A nanobody against a KOW domain-containing protein from Poribacteria bacterium

The target sequence: MTEQSRLSIGDEVLIITGADDENTGVLVGSNEDTVNERMLYTVKIENRLWVGPANRVFSTGTTAEDARELLREYEAKQSDELLVQQAQREEEERRLTEAEDVEEAEPTEE

The starting nanobody, numbered sequentially along its chain: QVQLVESGGGLVQAEGSLRLSCLVSGDDSSFLIAGWYRQAPGKQREFVARIYWSGRITYADSVRGRFTISKDNSKKTLYLQMGSLQPEDTAVYYCRLLDFNNYWGQGTQVTVSS

This is the structural model for those sequences.
Amino acid sequence: MTEQSRLSIGDEVLIITGADDENTGVLVGSNEDTVNERMLYTVKIENRLWVGPANRVFSTGTTAEDARELLREYEAKQSDELLVQQAQREEEERRLTEAEDVEEAEPTEE
Amino acid sequence: QVQLVESGGGLVQAEGSLRLSCLVSGDDSSFLIAGWYRQAPGKQREFVARIYWSGRITYADSVRGRFTISKDNSKKTLYLQMGSLQPEDTAVYYCRLLDFNNYWGQGTQVTVSS
Repeated sequence: MTEQSRLSIGDEVLIITGADDENTGVLVGSNEDTVNERMLYTVKIENRLWVGPANRVFSTGTTAEDARELLREYEAKQSDELLVQQAQREEEERRLTEAEDVEEAEPTEE
Repeated sequence: QVQLVESGGGLVQAEGSLRLSCLVSGDDSSFLIAGWYRQAPGKQREFVARIYWSGRITYADSVRGRFTISKDNSKKTLYLQMGSLQPEDTAVYYCRLLDFNNYWGQGTQVTVSS
């Protein structure tokens, strides 16, 4: 009772498909979406497959209302992490650009 | 996997105070939504308080103003400070970590005597 397992292939899951639209199904696969830098899950719903982002897939112990709150918190956390990553990349690029400018300036003086 | 262990329960007189703790151990918890629930004998488990990753906090009407939820991310610990306790607050208190999975603690007994 004190612990729950992570989602695994074969688990029944709740998916949030829209503002007032949700479904249950069986998790059957996952793969990376490199274009959007996120994981996708494939969920079997009756005779159909749904493919969508992992952050819309939840254990069935989660109510749809709670799942929507989790989605909002997850998206807020993702936005914050992306801002931190962007700031780090900009600082690294700035540092590398400063090094290149020094090297290039020295040759042009001559 | 994640485990939740509550502590801090006990017997206290009415108008007294207790502080509950919930230590979260195990891998990779995001702490998106964490909270406390309670179950009195013969009753259904009911919501007490929630804290969100964003910092938002909500309380059940019956405890608003008397209880304070907080967390310490560095210690992976969720707290419930309970003040002005009444006999109606007697229950087993459970911590819950809501992530893409549901995690519940085993509960800690709080008993408020009149």

Every structure and outcome here is a computer prediction, and none has been measured in a laboratory.

Mutant 1. We change the starting binder from L to W at position 32, R to K at 50 and Y to I at 103. The result looks, by prediction, like a far worse binder. Originally, L32 in CDR1 rests against the target's helical L70, E73 and Y74, R50 in CDR2 forms salt bridges with its D66 and E69, and Y103 in CDR3 meets its Q4. The mutant has no reliable pose, so crowding by tryptophan is only a guess. The starting design remains the incumbent, our best so far.

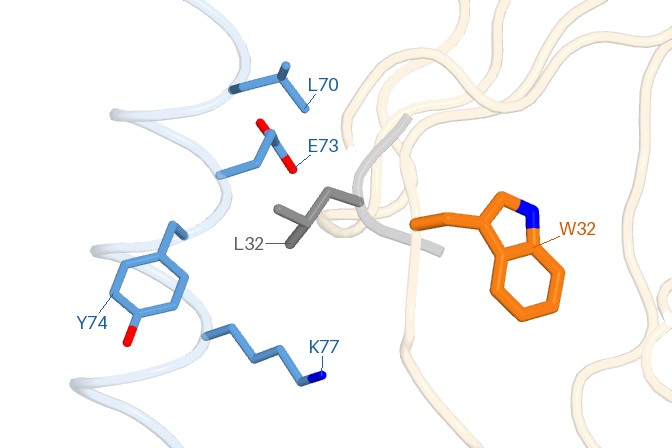
L to W at position 32, laid onto the earlier pose by target L70, E73, Y74 and K77, with the old side chain gray, the new one orange and target residues blue. Throughout, dashed lines are the polar contacts of just the one model drawn; some don't hold up in repeat predictions, and the text doesn't count them.

Mutant 2. In CDR2 we take W to Y at position 53, S to T at 54 and T to K at 58. This mutant is predicted to associate more readily than the incumbent. Y53 lies along the target's A76, K77 and D80, as tryptophan does, and adds a hydrogen bond to D80. T54 keeps serine's hydrogen bonding to target E73 and adds packing there. K58 reaches target E69 with a salt bridge, where threonine has no lasting contact. Each plausibly suits this acidic surface, and all three carry forward.

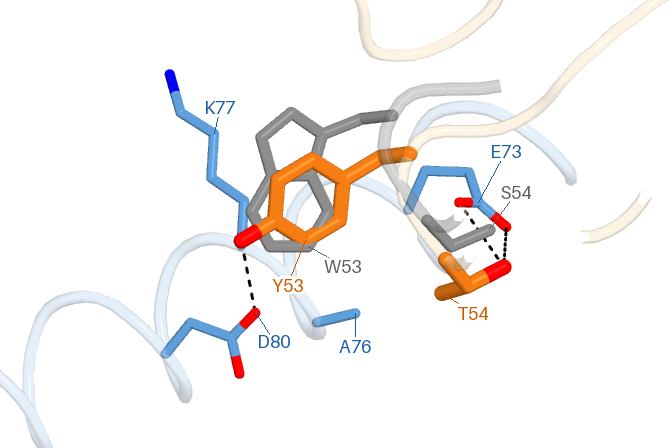
W to Y at position 53 and S to T at 54, with target E73, A76, K77 and D80.

Mutant 3. Now we try L to W at position 32, Y to R at 53 and Y to W at 103. These mutations sharply decrease the predicted affinity, and no dependable pose emerges. Arginine removes the ring that lies along the target's helix and may put positive charge beside its K77. But tryptophan at 32 is back too, so we cannot separate the causes.

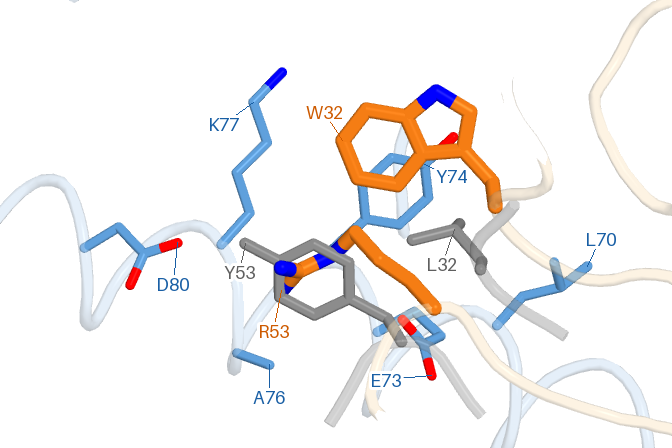
Y to R at position 53 and L to W at 32, with target L70, E73, Y74, K77 and D80.

Mutant 4. Here we have Y to E at position 53, N to S at 102 and Y to A at 103. In the model, this looks like a much poorer binder, with no settled placement. Glutamate could be repelled by the target's D80, to which Y53 hydrogen-bonds. The CDR3 mutations also shorten N102, which bonds to the backbone of target G61, and remove the ring that meets target Q4.

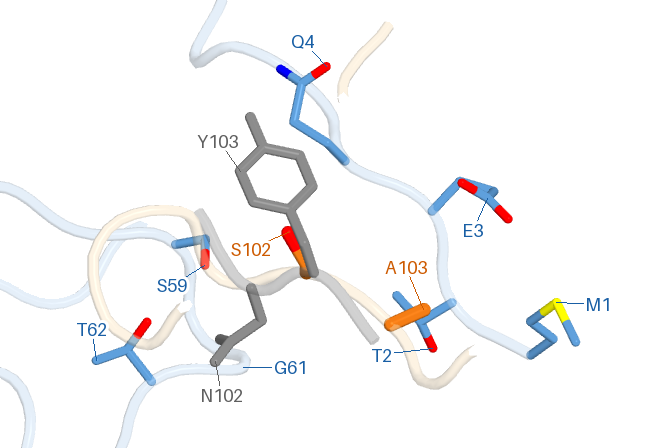
N to S at position 102 and Y to A at 103, laid onto the earlier pose near target Q4 and G61.

Mutant 5. We change I to T at position 33, F to A at 100 and N to G at 101. The mutant is expected to associate far less readily, and its pose is unresolved. In the incumbent, I33 sits against the target's E69, L70 and E73, and F100 against its N55, F58 and Y74, while N101 only grazes the surface. Giving up so much nonpolar surface at once is a plausible cause.

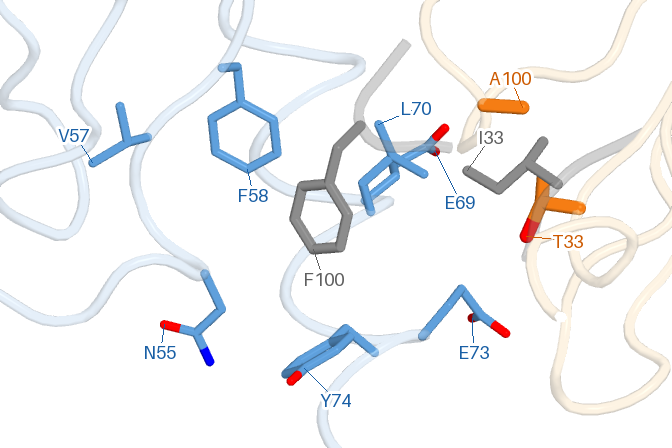
F to A at position 100 and I to T at 33, laid onto the earlier pose near target N55, F58, L70 and Y74.

Mutant 6. Next come Y to F at position 52, D to N at 99 and F to Y at 100. Together they increase the computed affinity. Y100 keeps the ring contacts and adds a hydrogen bond to the backbone of N55, in a target loop. F52 gives up a hydrogen bond to target E69 but still leans on E69 and E73. N99, like aspartate, only brushes target L70, though it removes a negative charge facing an acidic partner. Meanwhile, the binder's R56 gains a salt bridge with target E73, and its I33 loses touch with that residue. This is the new incumbent.

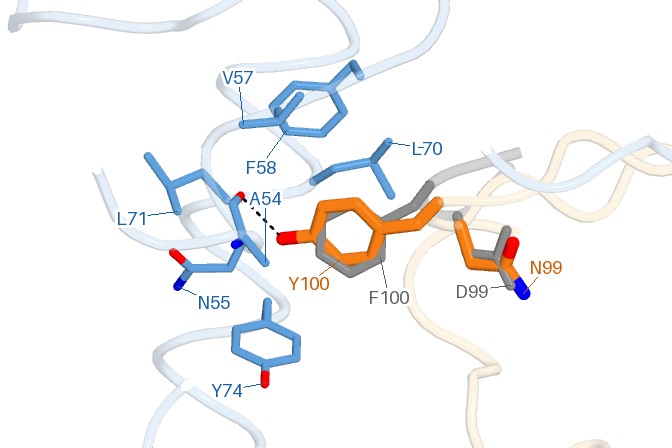
F to Y at position 100 and D to N at 99, with target N55, F58, L70 and Y74.

Mutant 7. We take R to G at position 50, L to K at 98 and N to T at 102. The prediction is a far worse binder that cannot be placed with confidence. Glycine cannot replace arginine's salt bridges to the target's D66 and E69. Lysine puts a charge where L98 meets target D66 and L70, which might please the aspartate but hardly the leucine. N102 has only a marginal contact to lose.

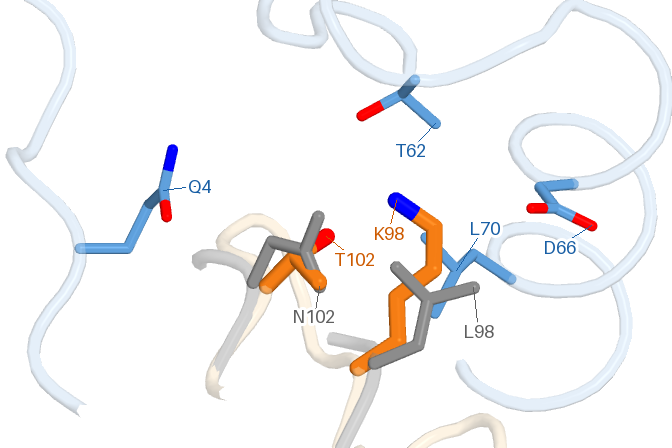
L to K at position 98 and N to T at 102, laid onto the earlier pose near target Q4, D66 and L70.

Mutant 8. This one has L to S at position 32, L to F at 98 and N to L at 101. It is predicted to associate much less readily, with no trustworthy pose. Both original leucines contact the target's L70. Serine may leave a gap at 32, and phenylalanine may fit awkwardly at 98, but we have no new contacts to check either idea.

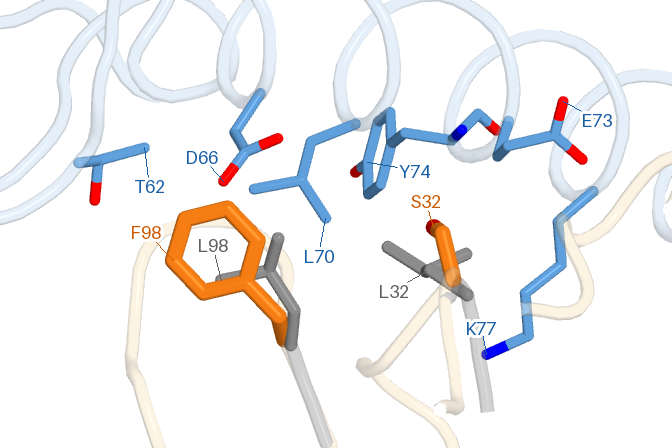
L to S at position 32 and L to F at 98, laid onto the earlier pose near target D66, L70, E73 and Y74.

Mutant 9. We try L to F at position 32, T to R at 54 and N to Y at 101. Modelled affinity falls steeply, and the pose is uncertain. Arginine might seem a natural partner for target E73, but it replaces a compact threonine already hydrogen-bonded there. Notice, too, that both larger and smaller replacements for L32 have accompanied a lost pose. That suggests a snug fit, although none comes alone.

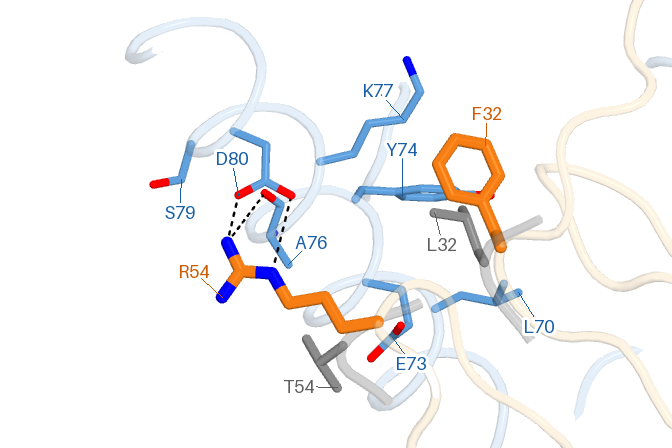
L to F at position 32 and T to R at 54, with target L70, E73, Y74 and K77.

Mutant 10. Now we make S to D at position 30, R to K at 50 and Y to V at 100. This looks like a far weaker binder in the prediction. The charges find partners: D30 pairs with the target's K77, K50 keeps the bridges to its D66 and E69, and K58 gains one to its E65. But V100 loses target N55 and F58 and scarcely reaches Y74. The added salt bridges apparently cannot compensate, though lysine may also be an imperfect substitute for R50.

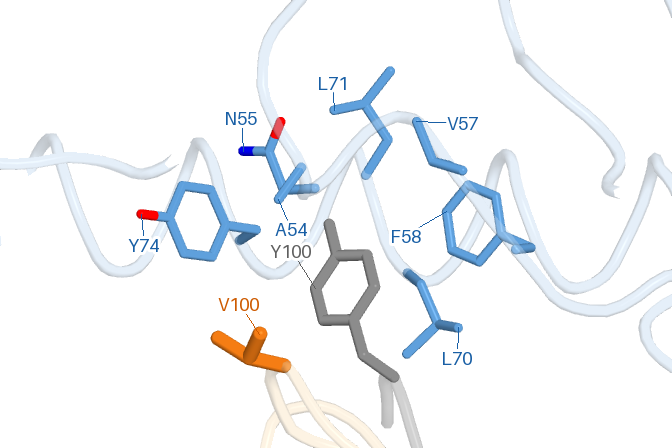
Y to V at position 100, with target N55, F58 and Y74.

Mutant 11. We change S to P at position 29, Y to F at 100 and N to G at 101. The mutant is computed to associate less readily than the incumbent. Position 29 stays clear of the target, and glycine loses only faint contacts. F100 keeps its packing but cannot hydrogen-bond to target N55. That points toward the hydroxyl, although proline and glycine could also alter the loops.

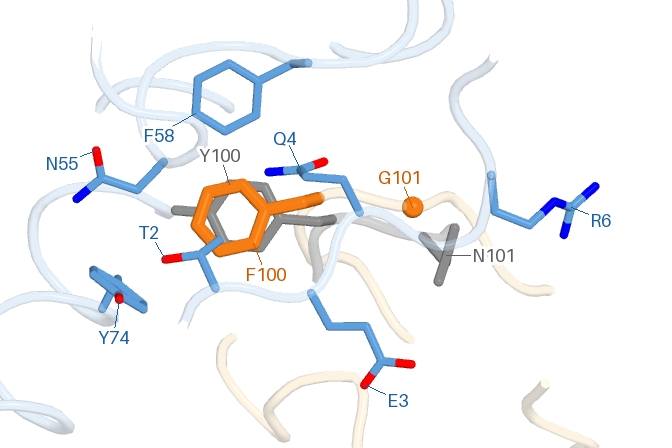
Y to F at position 100 and N to G at 101, with target R6, N55, F58 and Y74.

Mutant 12. In CDR1 we take S to L at position 30, F to L at 31 and A to L at 34. The changes raise the predicted affinity. Serine only skims the target's K77, whereas L30 settles against both Y74 and K77, probably using the aromatic ring and lysine's hydrocarbon stem. Positions 31 and 34 have no steady target contact before or after, so any contribution from them is unexplained. All three enter the incumbent.

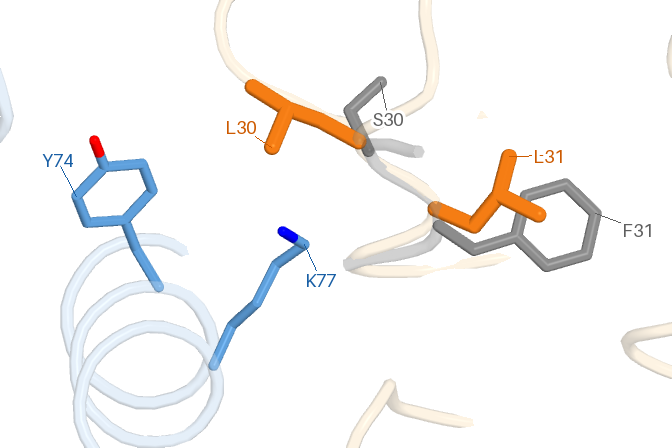
S to L at position 30 and F to L at 31, with target Y74 and K77.

Mutant 13. Here are D to S at position 28, Y to G at 100 and Y to G at 103. The model sees a worse binder. Positions 28 and 103 have no lasting target contact in either design, but G100 gives up everything tyrosine does at the target's N55, F58 and Y74. The binder's L32 and I33 pick up contacts with target K77 and E73, respectively. The contacts do not explain why this loss is milder than that of mutant 10.

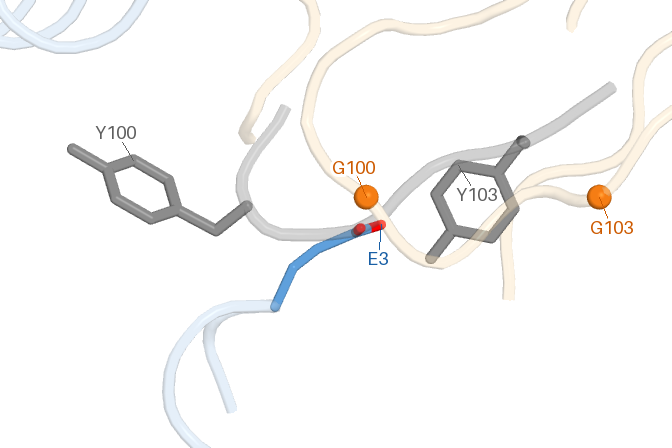
Y to G at positions 100 and 103, with the old binder laid onto the new pose and target E3 drawn.

Mutant 14. We try L to Y at position 30, I to L at 33 and T to I at 54. Association is predicted to be far less favorable, and no convincing pose appears. Isoleucine lacks the hydroxyl that T54 offers target E73. The other mutations reshape side chains lying against the target's Y74 and K77, and its E69 and L70, so poor fit may also contribute.

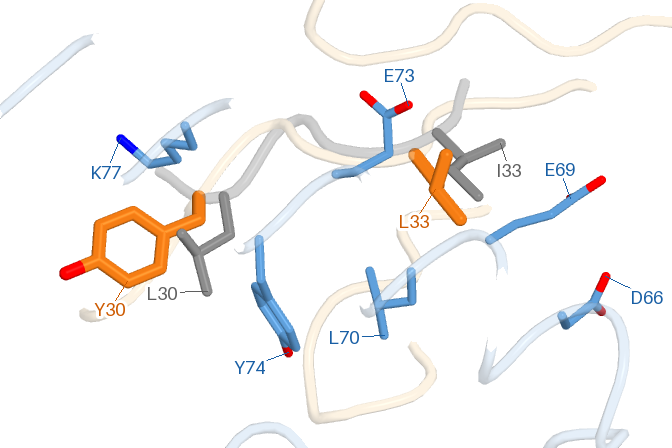
I to L at position 33 and L to Y at 30, with target E69, L70, Y74 and K77.

Mutant 15. Next are F to M at position 52, Y to F at 53 and L to Y at 98. They greatly decrease the expected affinity. M52 keeps the same neighbors, but F53 loses the hydrogen bond to target D80. Y98 holds target L70 while losing D66, and the binder's R50 loses its D66 salt bridge too. Perhaps the larger ring disturbs that corner. New contacts elsewhere, including a backbone pairing of binder W104 with target T2, do not make up the difference.

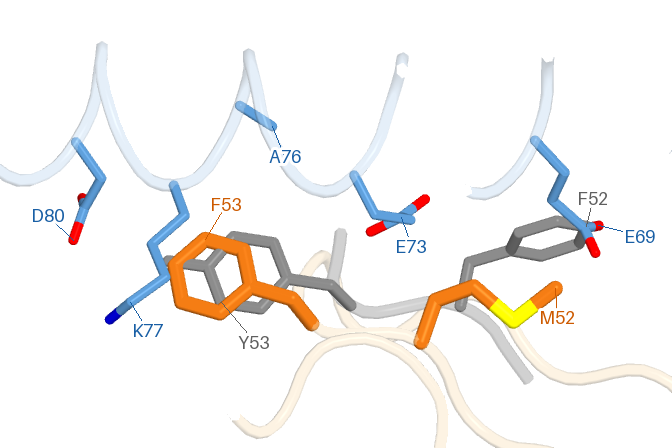
Y to F at position 53 and F to M at 52, with target E69, E73, K77 and D80.

Mutant 16. We return L to S at position 30, F to Y at 52 and Y to F at 100. By prediction, this is a poorer binder than the incumbent. Y52 regains its hydrogen bond to target E69, but S30 leaves the target's Y74 and K77, and F100 loses the bond to its N55. The restored bond seems worth less than those losses together.

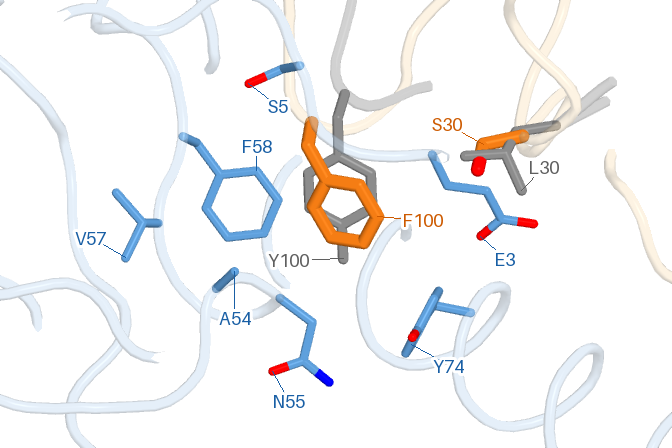
Y to F at position 100 and L to S at 30, with target E3, N55, F58 and Y74.

Mutant 17. We change L to I at position 30, F to V at 52 and Y to Q at 53. The mutant is expected to associate far less readily and has no reliable placement. CDR2 loses the rings that cover the target's E69 and E73 and its A76, K77 and D80. Glutamine can hydrogen-bond, but probably cannot replace a broad aromatic face. The effect of isoleucine's different branching is unknown.

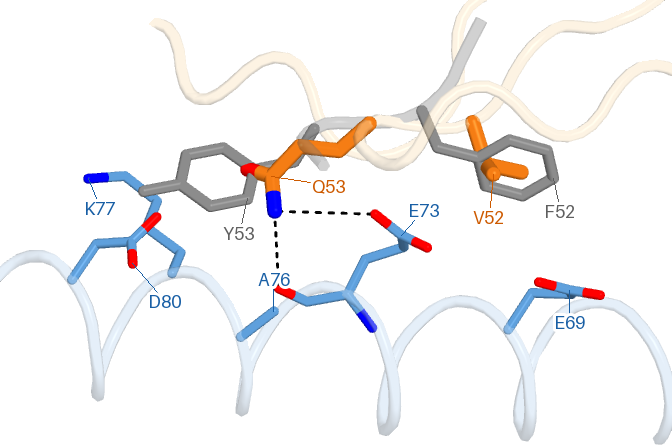
Y to Q at position 53 and F to V at 52, with target E69, E73, A76, K77 and D80.

Mutant 18. We make D to E at position 28, R to Y at 96 and N to Y at 99. Predicted affinity drops sharply. Y96 loses arginine's salt bridge to target D66, while E28 and Y99 make only glancing contacts. The binder's L30 also loses the target's Y74 and K77, and Y100 loses Y74, despite small gains for L32 and I33. The damage seems to spread beyond the missing charge pair.

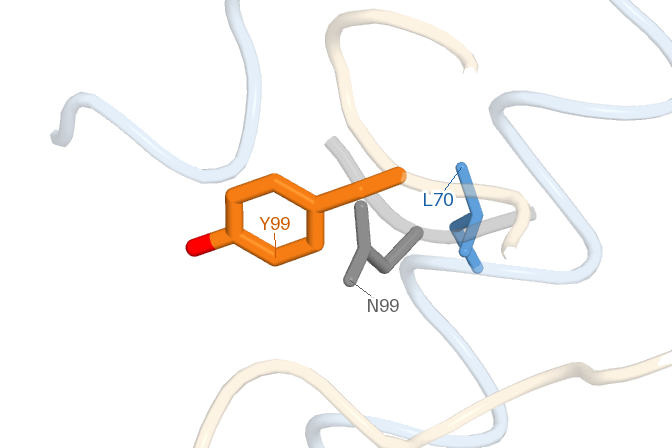
N to Y at position 99, with target L70.

The best design is mutant 12, which carries the mutations of mutants 2 and 6 along with its own. It is predicted to bind far better than the starting nanobody, with moderate confidence in the interface.

Its sequence: QVQLVESGGGLVQAEGSLRLSCLVSGDDSLLLILGWYRQAPGKQREFVARIFYTGRIKYADSVRGRFTISKDNSKKTLYLQMGSLQPEDTAVYYCRLLNYNNYWGQGTQVTVSS

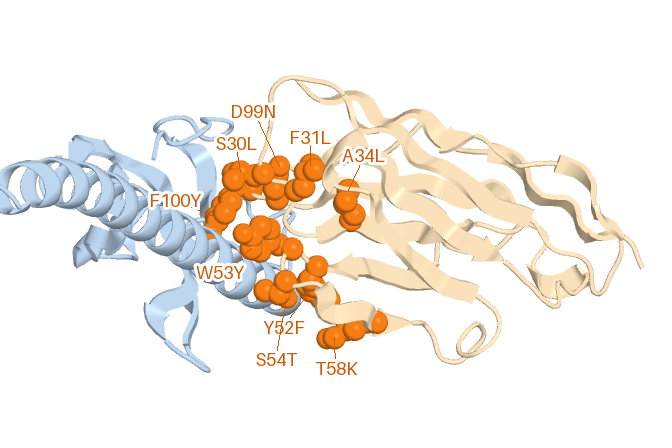
The whole final complex, with the target pale blue, the binder pale orange and side chains that differ from the start as orange spheres.

So what does this target want? Our mutations come in groups, which leaves individual credit an inference. The predictions favor positive charge facing its acidic helical surface: binder R50 and R96 at target D66, R50 and K58 at E69, and R56 at E73, even though R56 also lies near the target's R72. Beside these, they favor aliphatic side chains, with binder L32, I33 and L98 around target L70, and L30 against Y74 and K77.

They also favor rings and well-placed hydroxyls. Binder Y53 lies along the helix and bonds to target D80, while Y100 spans target F58 and Y74 and bonds to the N55 backbone. Compact T54 suits target E73, and F52 serves without a hydroxyl. The predictions discourage resizing L32 or L98, removing the arginines at 50 or 96, and giving up the ring or hydroxyl at 53 or 100, even when new contacts appear elsewhere.